A minibinder against glycerol dehydrogenase

The target is a glycerol dehydrogenase from the Terrabacteria group, possibly only one domain of the enzyme. Its site combines aromatic side chains, exposed backbone along a strand, and neighbouring polar loops.

Target sequence: MAKILCSPSKYVQGAGELKKLGEYAQKYGKKALVLITESGYKRIGDVVNTGFEGYEITPVYEYFNRECSKNEINRLVDIMNEKGCDVVIGIGGGKILDTAKAVAYYKEAPVLICPTIASTDAPCSALSVIYTDAGVFEEYLFLPANPDMVLMDRDHCKVTGKTYRFRNG

Starting binder, 84 residues: SNAVNLRSYIRALRHLMSLVRANDKDSAEGKKYTDQLAKLVAFLLAQEDDDDDDDDDSEEERALRREMRSLIREARRLIKRMRQ

Here is the predicted structure of the unmutated complex.
């Protein structure tokens, strides 16, 4: 029997919060699939690695393959199964964050969202937009709950757009 | 918060309705988007709030819920037309 854990969204914002990512993430699991682009890892991977030091959780990094597609979601679910990951962390922009939410949904695992650019509040929502590998809209995936946590490190997140902000509801 | 999800659902409703309207009801795309729109409408109707939760809604949330309910009614009429 599958259990869906419905916790209220938590929102943390501040300078340097990525350096404490493991402190937050260890409350949700012991082995985290960390979804990030290769360029994102080159830019902030040292900060993220520091964030896991000294906590009871281990990151498994996977590079995001450009698109929130069924194939990418299935690939990442398979990796979680193979490596025994029990929490998903998405670090990046909207497509990677939507992918993290979808992967977590199919794995029935908690998900943490760490935006690095925020022009809307859509990454915080209980919805992922699915595209084909070619980038064509395919469908909406309606999620049963908001992300378990949104963590915004103001040192590494550029907020754009006038109307929307990340907020803890 | 509730407003974030309400805005996302409204955007999805408007987008799917636009896709449905842009396609022939007998086309593969028309049928696909109509089914997706129907799935979204069913999902939103299943999520209707308890009365107790409505007392804590902000003015923004109340306005968004009115907009969403209006779109749901419009979507249901569109779905019916596409499936005739």
């Amino acid at each position: 029997m599958a259990k869906i854990l419905c916790s209220p969204s938590k929102y943390v914002q501040g300078a340097g919060e990525l350096k404490k990512l493991g402190e937050y993430a260890q409350k949700y699991g012991k082995k985290a699939l960390v979804l990030i682009t290769e360029s994102g890892y080159k830019r902030i991977g040292d900060v993220v690695n520091t964030g896991f030091e000294g906590y009871e959780i281990t990151p498994v990094y996977e590079y995001f393959n450009r698109e929130c597609s069924k194939n990418e979601i299935n690939r990442l679910v398979d990796i979680m199964n193979e490596k025994g990951c029990d929490v998903v962390i998405g670090i990046g922009g909207g497509k990677i964050l939507d992918t993290a939410k979808a992967v977590a949904y199919y794995k029935e695992a908690p998900v943490l969202i760490c935006p690095t650019i925020a022009s809307t509040d859509a990454p915080c929502s209980a919805l992922s937009v699915i595209y084909t590998d070619a980038g064509v809209f395919e469908e909406y995936l309606f999620l049963p709950a908001n992300p378990d946590m949104v963590l915004m490190d103001r040192d590494h997140c550029k907020v754009t757009g006038k109307t929307y902000r990340f907020r803890n509801g | 918060s509730n407003a974030v999800n309400l805005r996302s659902y409204i955007r999805a409703l408007r987008h799917l309705m636009s896709l449905v309207r842009a396609n022939d009801k007998d086309s593969a795309e028309g049928k696909k988007y109509t089914d997706q729109l129907a799935k979204l409408v069913a999902f939103l109707l299943a999520q209707e709030d308890d009365d107790d939760d409505d007392d804590d809604d902000s003015e923004e949330e109340r306005a968004l819920r009115r907009e969403m309910r209006s779109l749901i009614r419009e979507a249901r009429r569109l779905i019916k037309r596409m499936r005739q």

Every structure and binding effect described here is computed, not measured. At the outset, the binder's first two helices lie against the target's F137, Y140 and F142, and the first also reaches the target's D121 to L127. All mutations are in the binder.

The first candidate changes R to Y at position 7 and F to Y at position 43. It is predicted to keep roughly the starting affinity. In the first helix, position 7 gives up its salt bridge to the target's D121. In the second, Y43 still rests on the target's F142 and adds hydrogen bonds to the backbone of A126 and L143. Loss and gain may cancel, and the starting design stays.

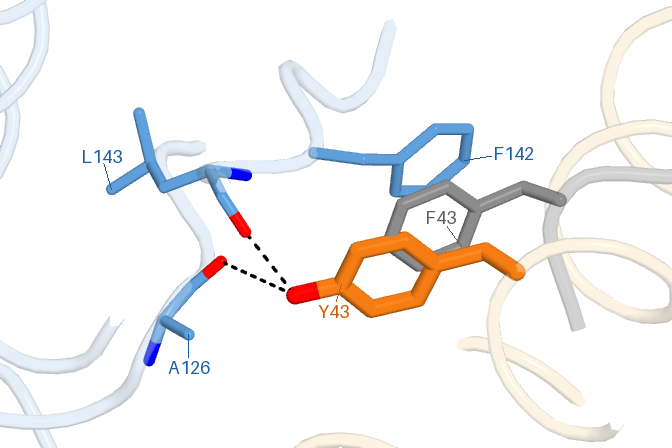
F to Y at position 43 beside the target's A126, F142 and L143, with old side chains gray, new ones orange and target residues blue. Here and below, any dashes link polar atoms that lie close in one sampled model; the discussion ignores those that don't recur across predictions.

With L to F at position 16 and F to M at position 43, the binder is predicted to bind far worse. L16 lay against the target's F137 and Y140, and F43 against F142. No reliable pose emerges, so crowding by the larger F16 is only a possible explanation.

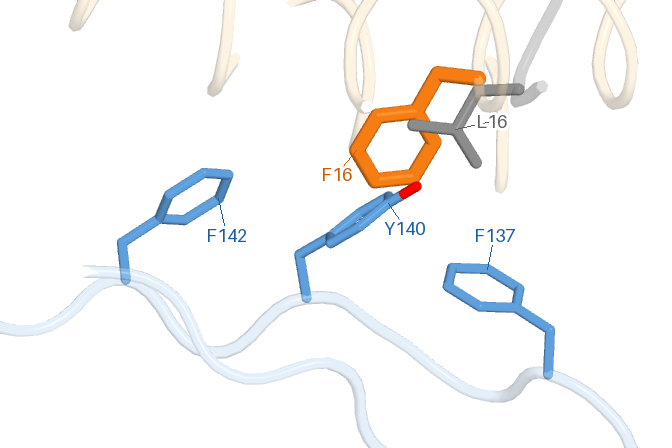
L to F at position 16, with the target's F137, Y140 and F142.

Carrying R to A at position 7 and S to N at position 8, the binder is expected to attach less firmly. The salt bridge to the target's D121 disappears, and N8 only grazes S125, to which serine was hydrogen-bonded. The binder shifts, and its V4 leaves the target's C124 and S125.

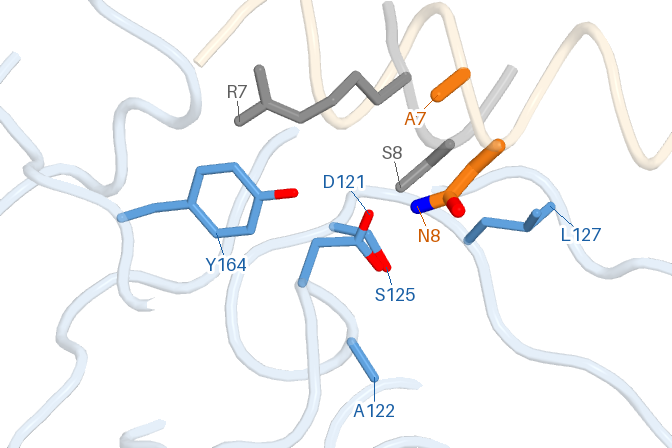
The mutations at positions 7 and 8, near the target's D121, S125 and L127.

With S to A at position 8 and Q to N at position 36, the modelled grip tightens. A8 gives up the hydrogen bond to the target's S125. In the second helix, the shorter N36 stays against the target's E139 but bonds to the backbone of Y140 instead of E138. Either mutation could be responsible, and both enter the best design so far.

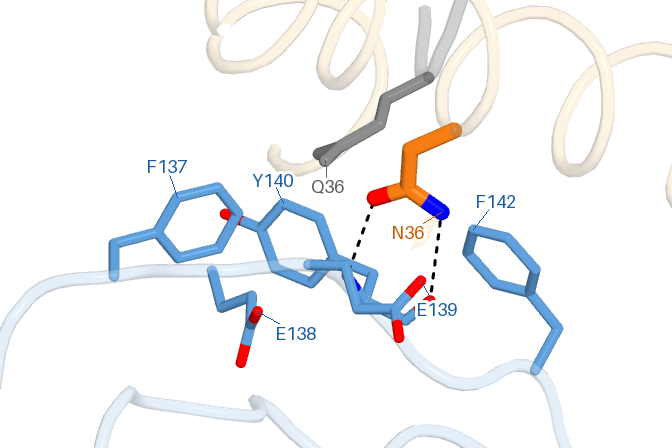
Q to N at position 36, with the target's E138, E139 and Y140.

The next candidate, L to N at position 16 and L to K at position 40, is predicted to lose much affinity. N16 abandons the target's F137 and Y140. K40 reaches the target's Y140 backbone, but N36 loses its own bond there as the binder shifts. A polar group seems a poor replacement for leucine against aromatic rings.

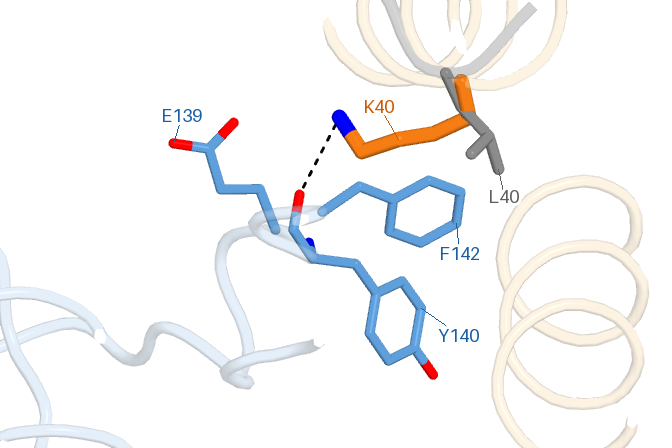
L to K at position 40, with the target's E139, Y140 and F142.

Changing N to Q at position 36 and F to I at position 43 leaves predicted binding about equal. Q36 now makes the same contacts as asparagine, and I43 still meets the target's F142. Amide length and an aromatic ring both appear negotiable here. Neither mutation is kept.

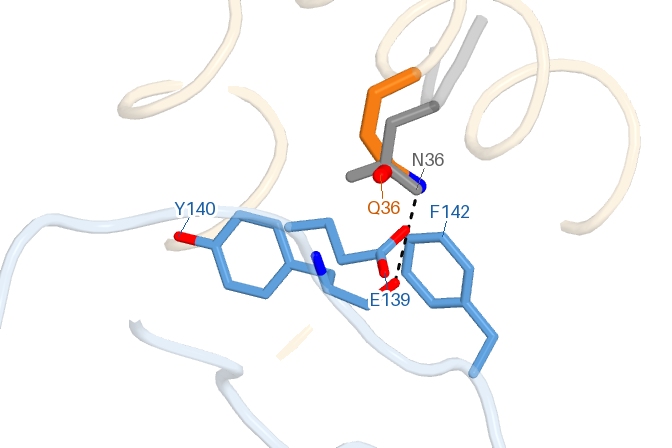
N to Q at position 36, with the target's E139, Y140 and F142.

Carrying L to I at position 16 and N to I at position 36, the binder is expected to attach with similar firmness. I16 retains the target's Y140 but not F137, while I36 trades its backbone bond for contact with both rings. The shifted binder also pairs its R11 with the target's D121. These gains may offset the losses, and the best design so far stands.

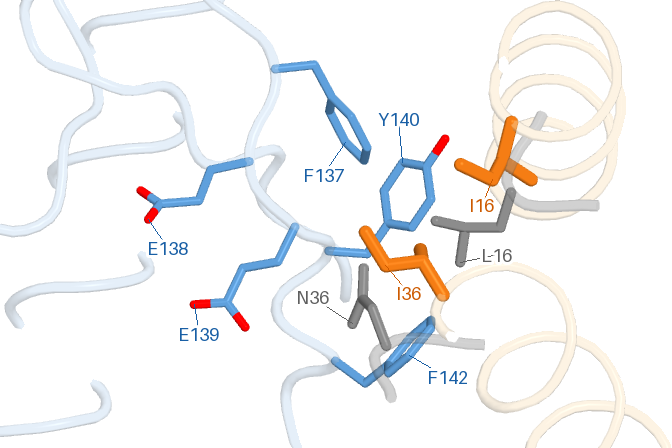
Isoleucines at positions 16 and 36, with the target's F137 and Y140.

With N to L at position 5 and L to N at position 40, the computed grip neither tightens nor loosens appreciably. The binder's L5 replaces hydrogen bonds to the target's A126 and N146 with packing on S125 and A126. N40 keeps the target's F142 and bonds to the Y140 backbone, while the binder's Y9 finds new backbone partners. The exchange is not adopted.

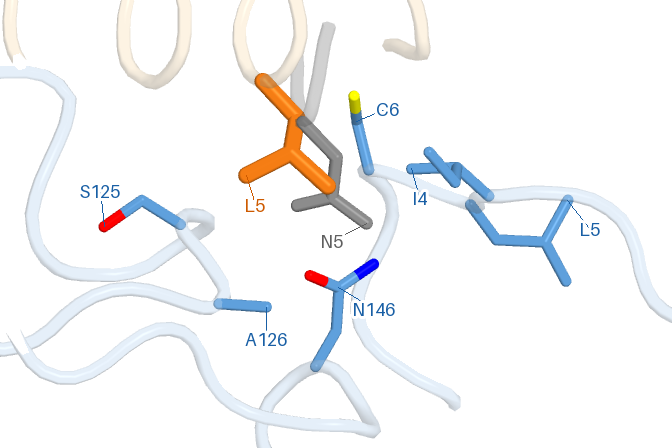
N to L at position 5, with the target's S125, A126 and N146.

A candidate with L to F at position 16 and F to A at position 43 is predicted to lose a great deal of affinity. Again no dependable pose forms. Both candidates containing F16 suggest that it fits poorly against the target's F137 and Y140, although both also remove F43.

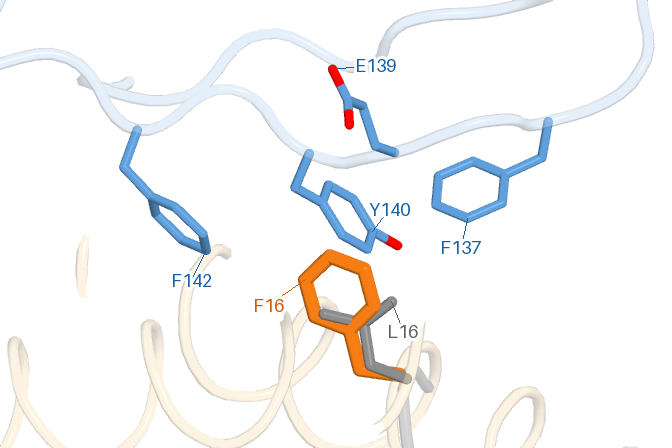
L to F at position 16, with the target's F137, E139, Y140 and F142.

With S to T at position 1 and A to L at position 12, the binder is predicted to bind worse. T1, at the tip of the chain, merely brushes the target's R167. L12 touches the target's Y140 as alanine did, but the binder moves, and its V4 and N5 lose contacts. The added bulk may lever the first helix away.

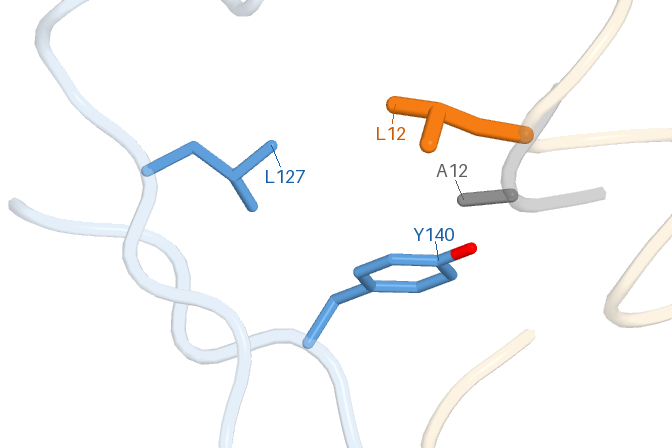
A to L at position 12, with the target's L127 and Y140.

Carrying L to Q at position 40 and F to Y at position 43, the binder is predicted to attach less firmly. Both still touch the target's F142, and both add backbone hydrogen bonds, Q40 to Y140 and F142, Y43 to L143. The contacts do not explain the decline, though burying polar groups costs them their bonds to water.

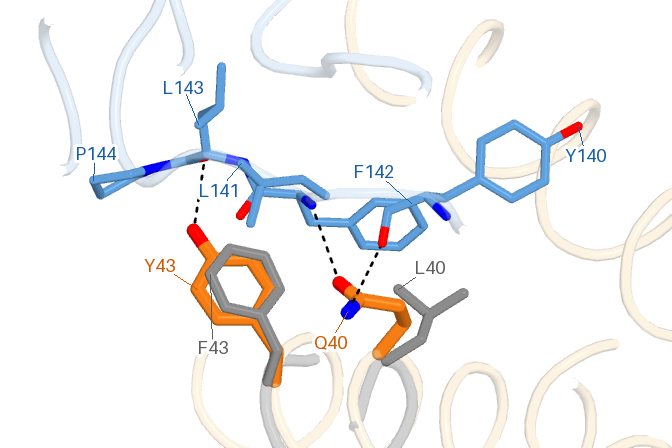
The mutations at positions 40 and 43, along the target's Y140 to P144.

With Y to L at position 33 and L to R at position 40, the modelled grip loosens. In the second helix, L33 loses tyrosine's contact with the target's F137. R40 bonds to the target's Y140 backbone while N36 lets go of it. The same happened with lysine, suggesting that long basic side chains here displace N36.

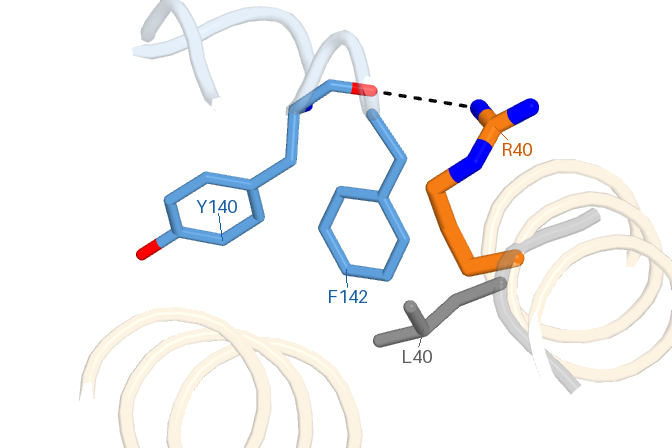
L to R at position 40, with the target's Y140 and F142.

The candidate with R to T at position 7 and L to I at position 19 is expected to lose affinity. R7, only lightly touching the target's D121 in this design, gives way to a threonine with no lasting contact. In the same helix, I19 still meets the target's F137, but V4 slips off S125. These small differences leave the cause unclear.

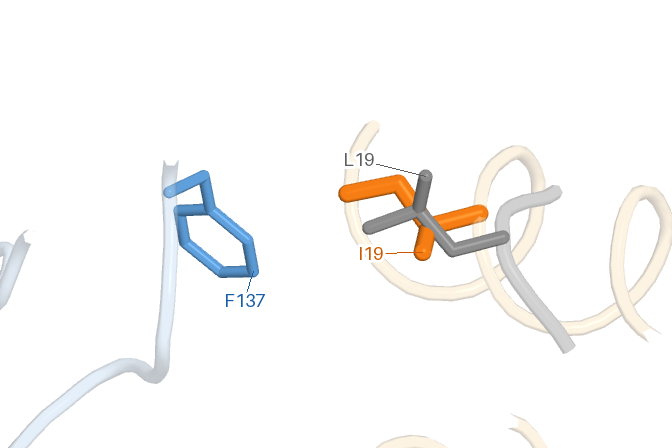
L to I at position 19, with the target's F137.

Changing N to A at position 5 and F to M at position 43 is expected to weaken binding. M43 stays on the target's F142, but A5 cannot hydrogen-bond to A126 or N146, and the binder shifts toward the target's L5 and C6. Since leucine was tolerated at position 5, alanine may be too small to compensate by packing.

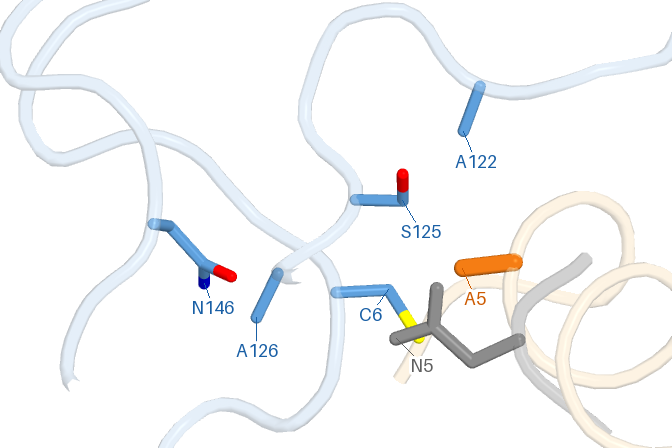
N to A at position 5, with the target's C6, A126 and N146.

Carrying L to A at position 40 and I to V at position 72, the binder is predicted to attach more firmly. A40 still touches the target's F142, and as the binder shifts, its Y9 moves from the target's L127 onto that ring. The smaller side chain may make room. Position 72, in the fourth helix, has no steady target contact before or after, but an indirect effect remains possible. Both mutations join the best design so far.

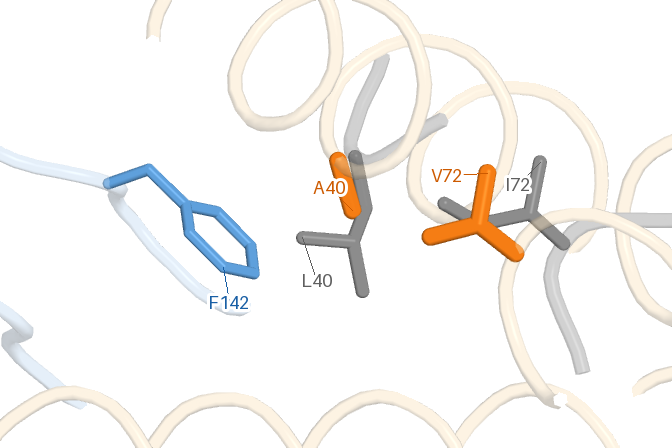
The mutations at positions 40 and 72, with the target's F142.

With K to I at position 32 and Y to A at position 33, the computed grip loosens. K32 skimmed the target's F137 and E138, and Y33 lay against F137, but neither replacement holds a contact. N36 also slips from the target's Y140 backbone to that of E138. This again suggests that the tyrosine helps seat the second helix.

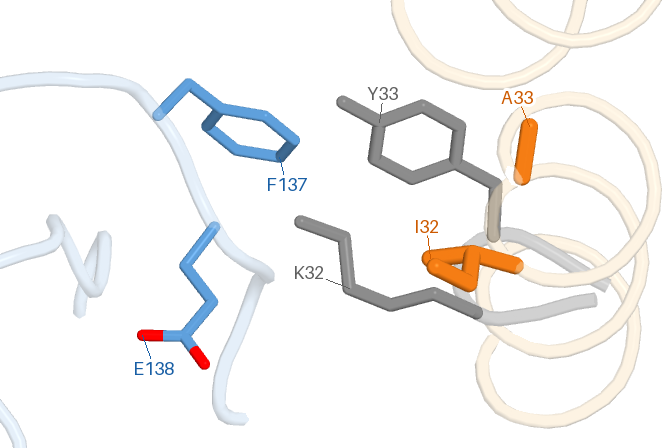
The mutations at positions 32 and 33, with the target's F137 and E138.

A candidate with R to K at position 7 and L to E at position 16 is predicted to lose much affinity. The binder adopts a different pose, without arginine's salt bridge to the target's D121. E16 leaves the target's F137 and Y140 and hydrogen-bonds to Y131, plausibly because a charge is unwelcome against those rings.

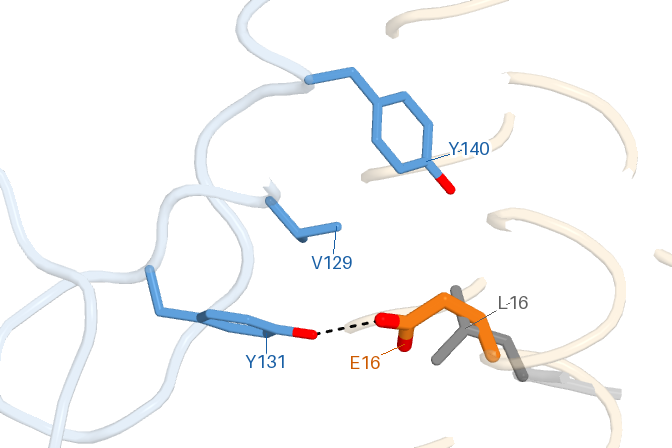
L to E at position 16, with the old binder laid onto the new pose near the target's V129, Y131 and Y140.

The best design overall carries S to A at position 8, Q to N at position 36, L to A at position 40 and I to V at position 72. It is predicted to bind far better than the starting design, with a confidently modelled interface.

Final sequence: SNAVNLRAYIRALRHLMSLVRANDKDSAEGKKYTDNLAKAVAFLLAQEDDDDDDDDDSEEERALRREMRSLVREARRLIKRMRQ

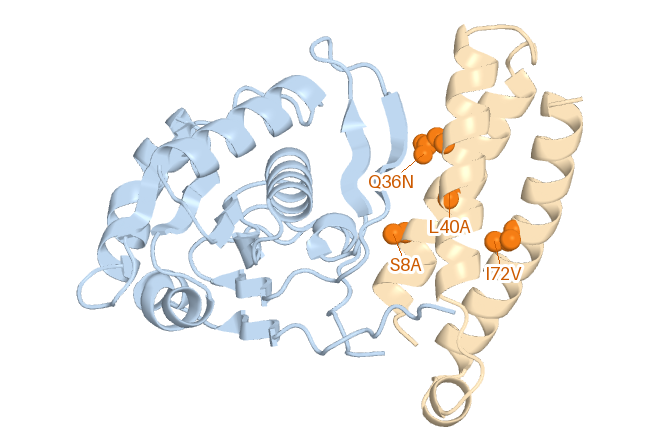
The final complex, with the target pale blue, the binder pale orange and the mutated side chains as orange spheres.

Although no mutation was tested alone, the predictions favor a close, largely nonpolar fit around the target's F137, Y140 and F142. The binder's A12, H15, L16, L19 and Y33 cover the first two rings, while Y9, A40 and F43 meet the third. Position 16 appears most demanding: leucine or isoleucine serves, whereas every candidate with an aromatic, polar or charged replacement fares far worse. Small residues are favored at 8, 12 and 40, tyrosine at 33, and a sizeable hydrophobic side chain at 43.

Polar contacts complete the interface, with the binder's N5 bonding to the target's A126 and N146, N36 to the Y140 backbone, and R7 and D49 pairing with D121 and K3. Positions 5, 7 and 36 tolerate some substitutions when other contacts are gained. The predictions discourage long polar or basic side chains at 40, trimming 5 or 33 to alanine, and assuming that extra hydrogen bonds mean tighter binding.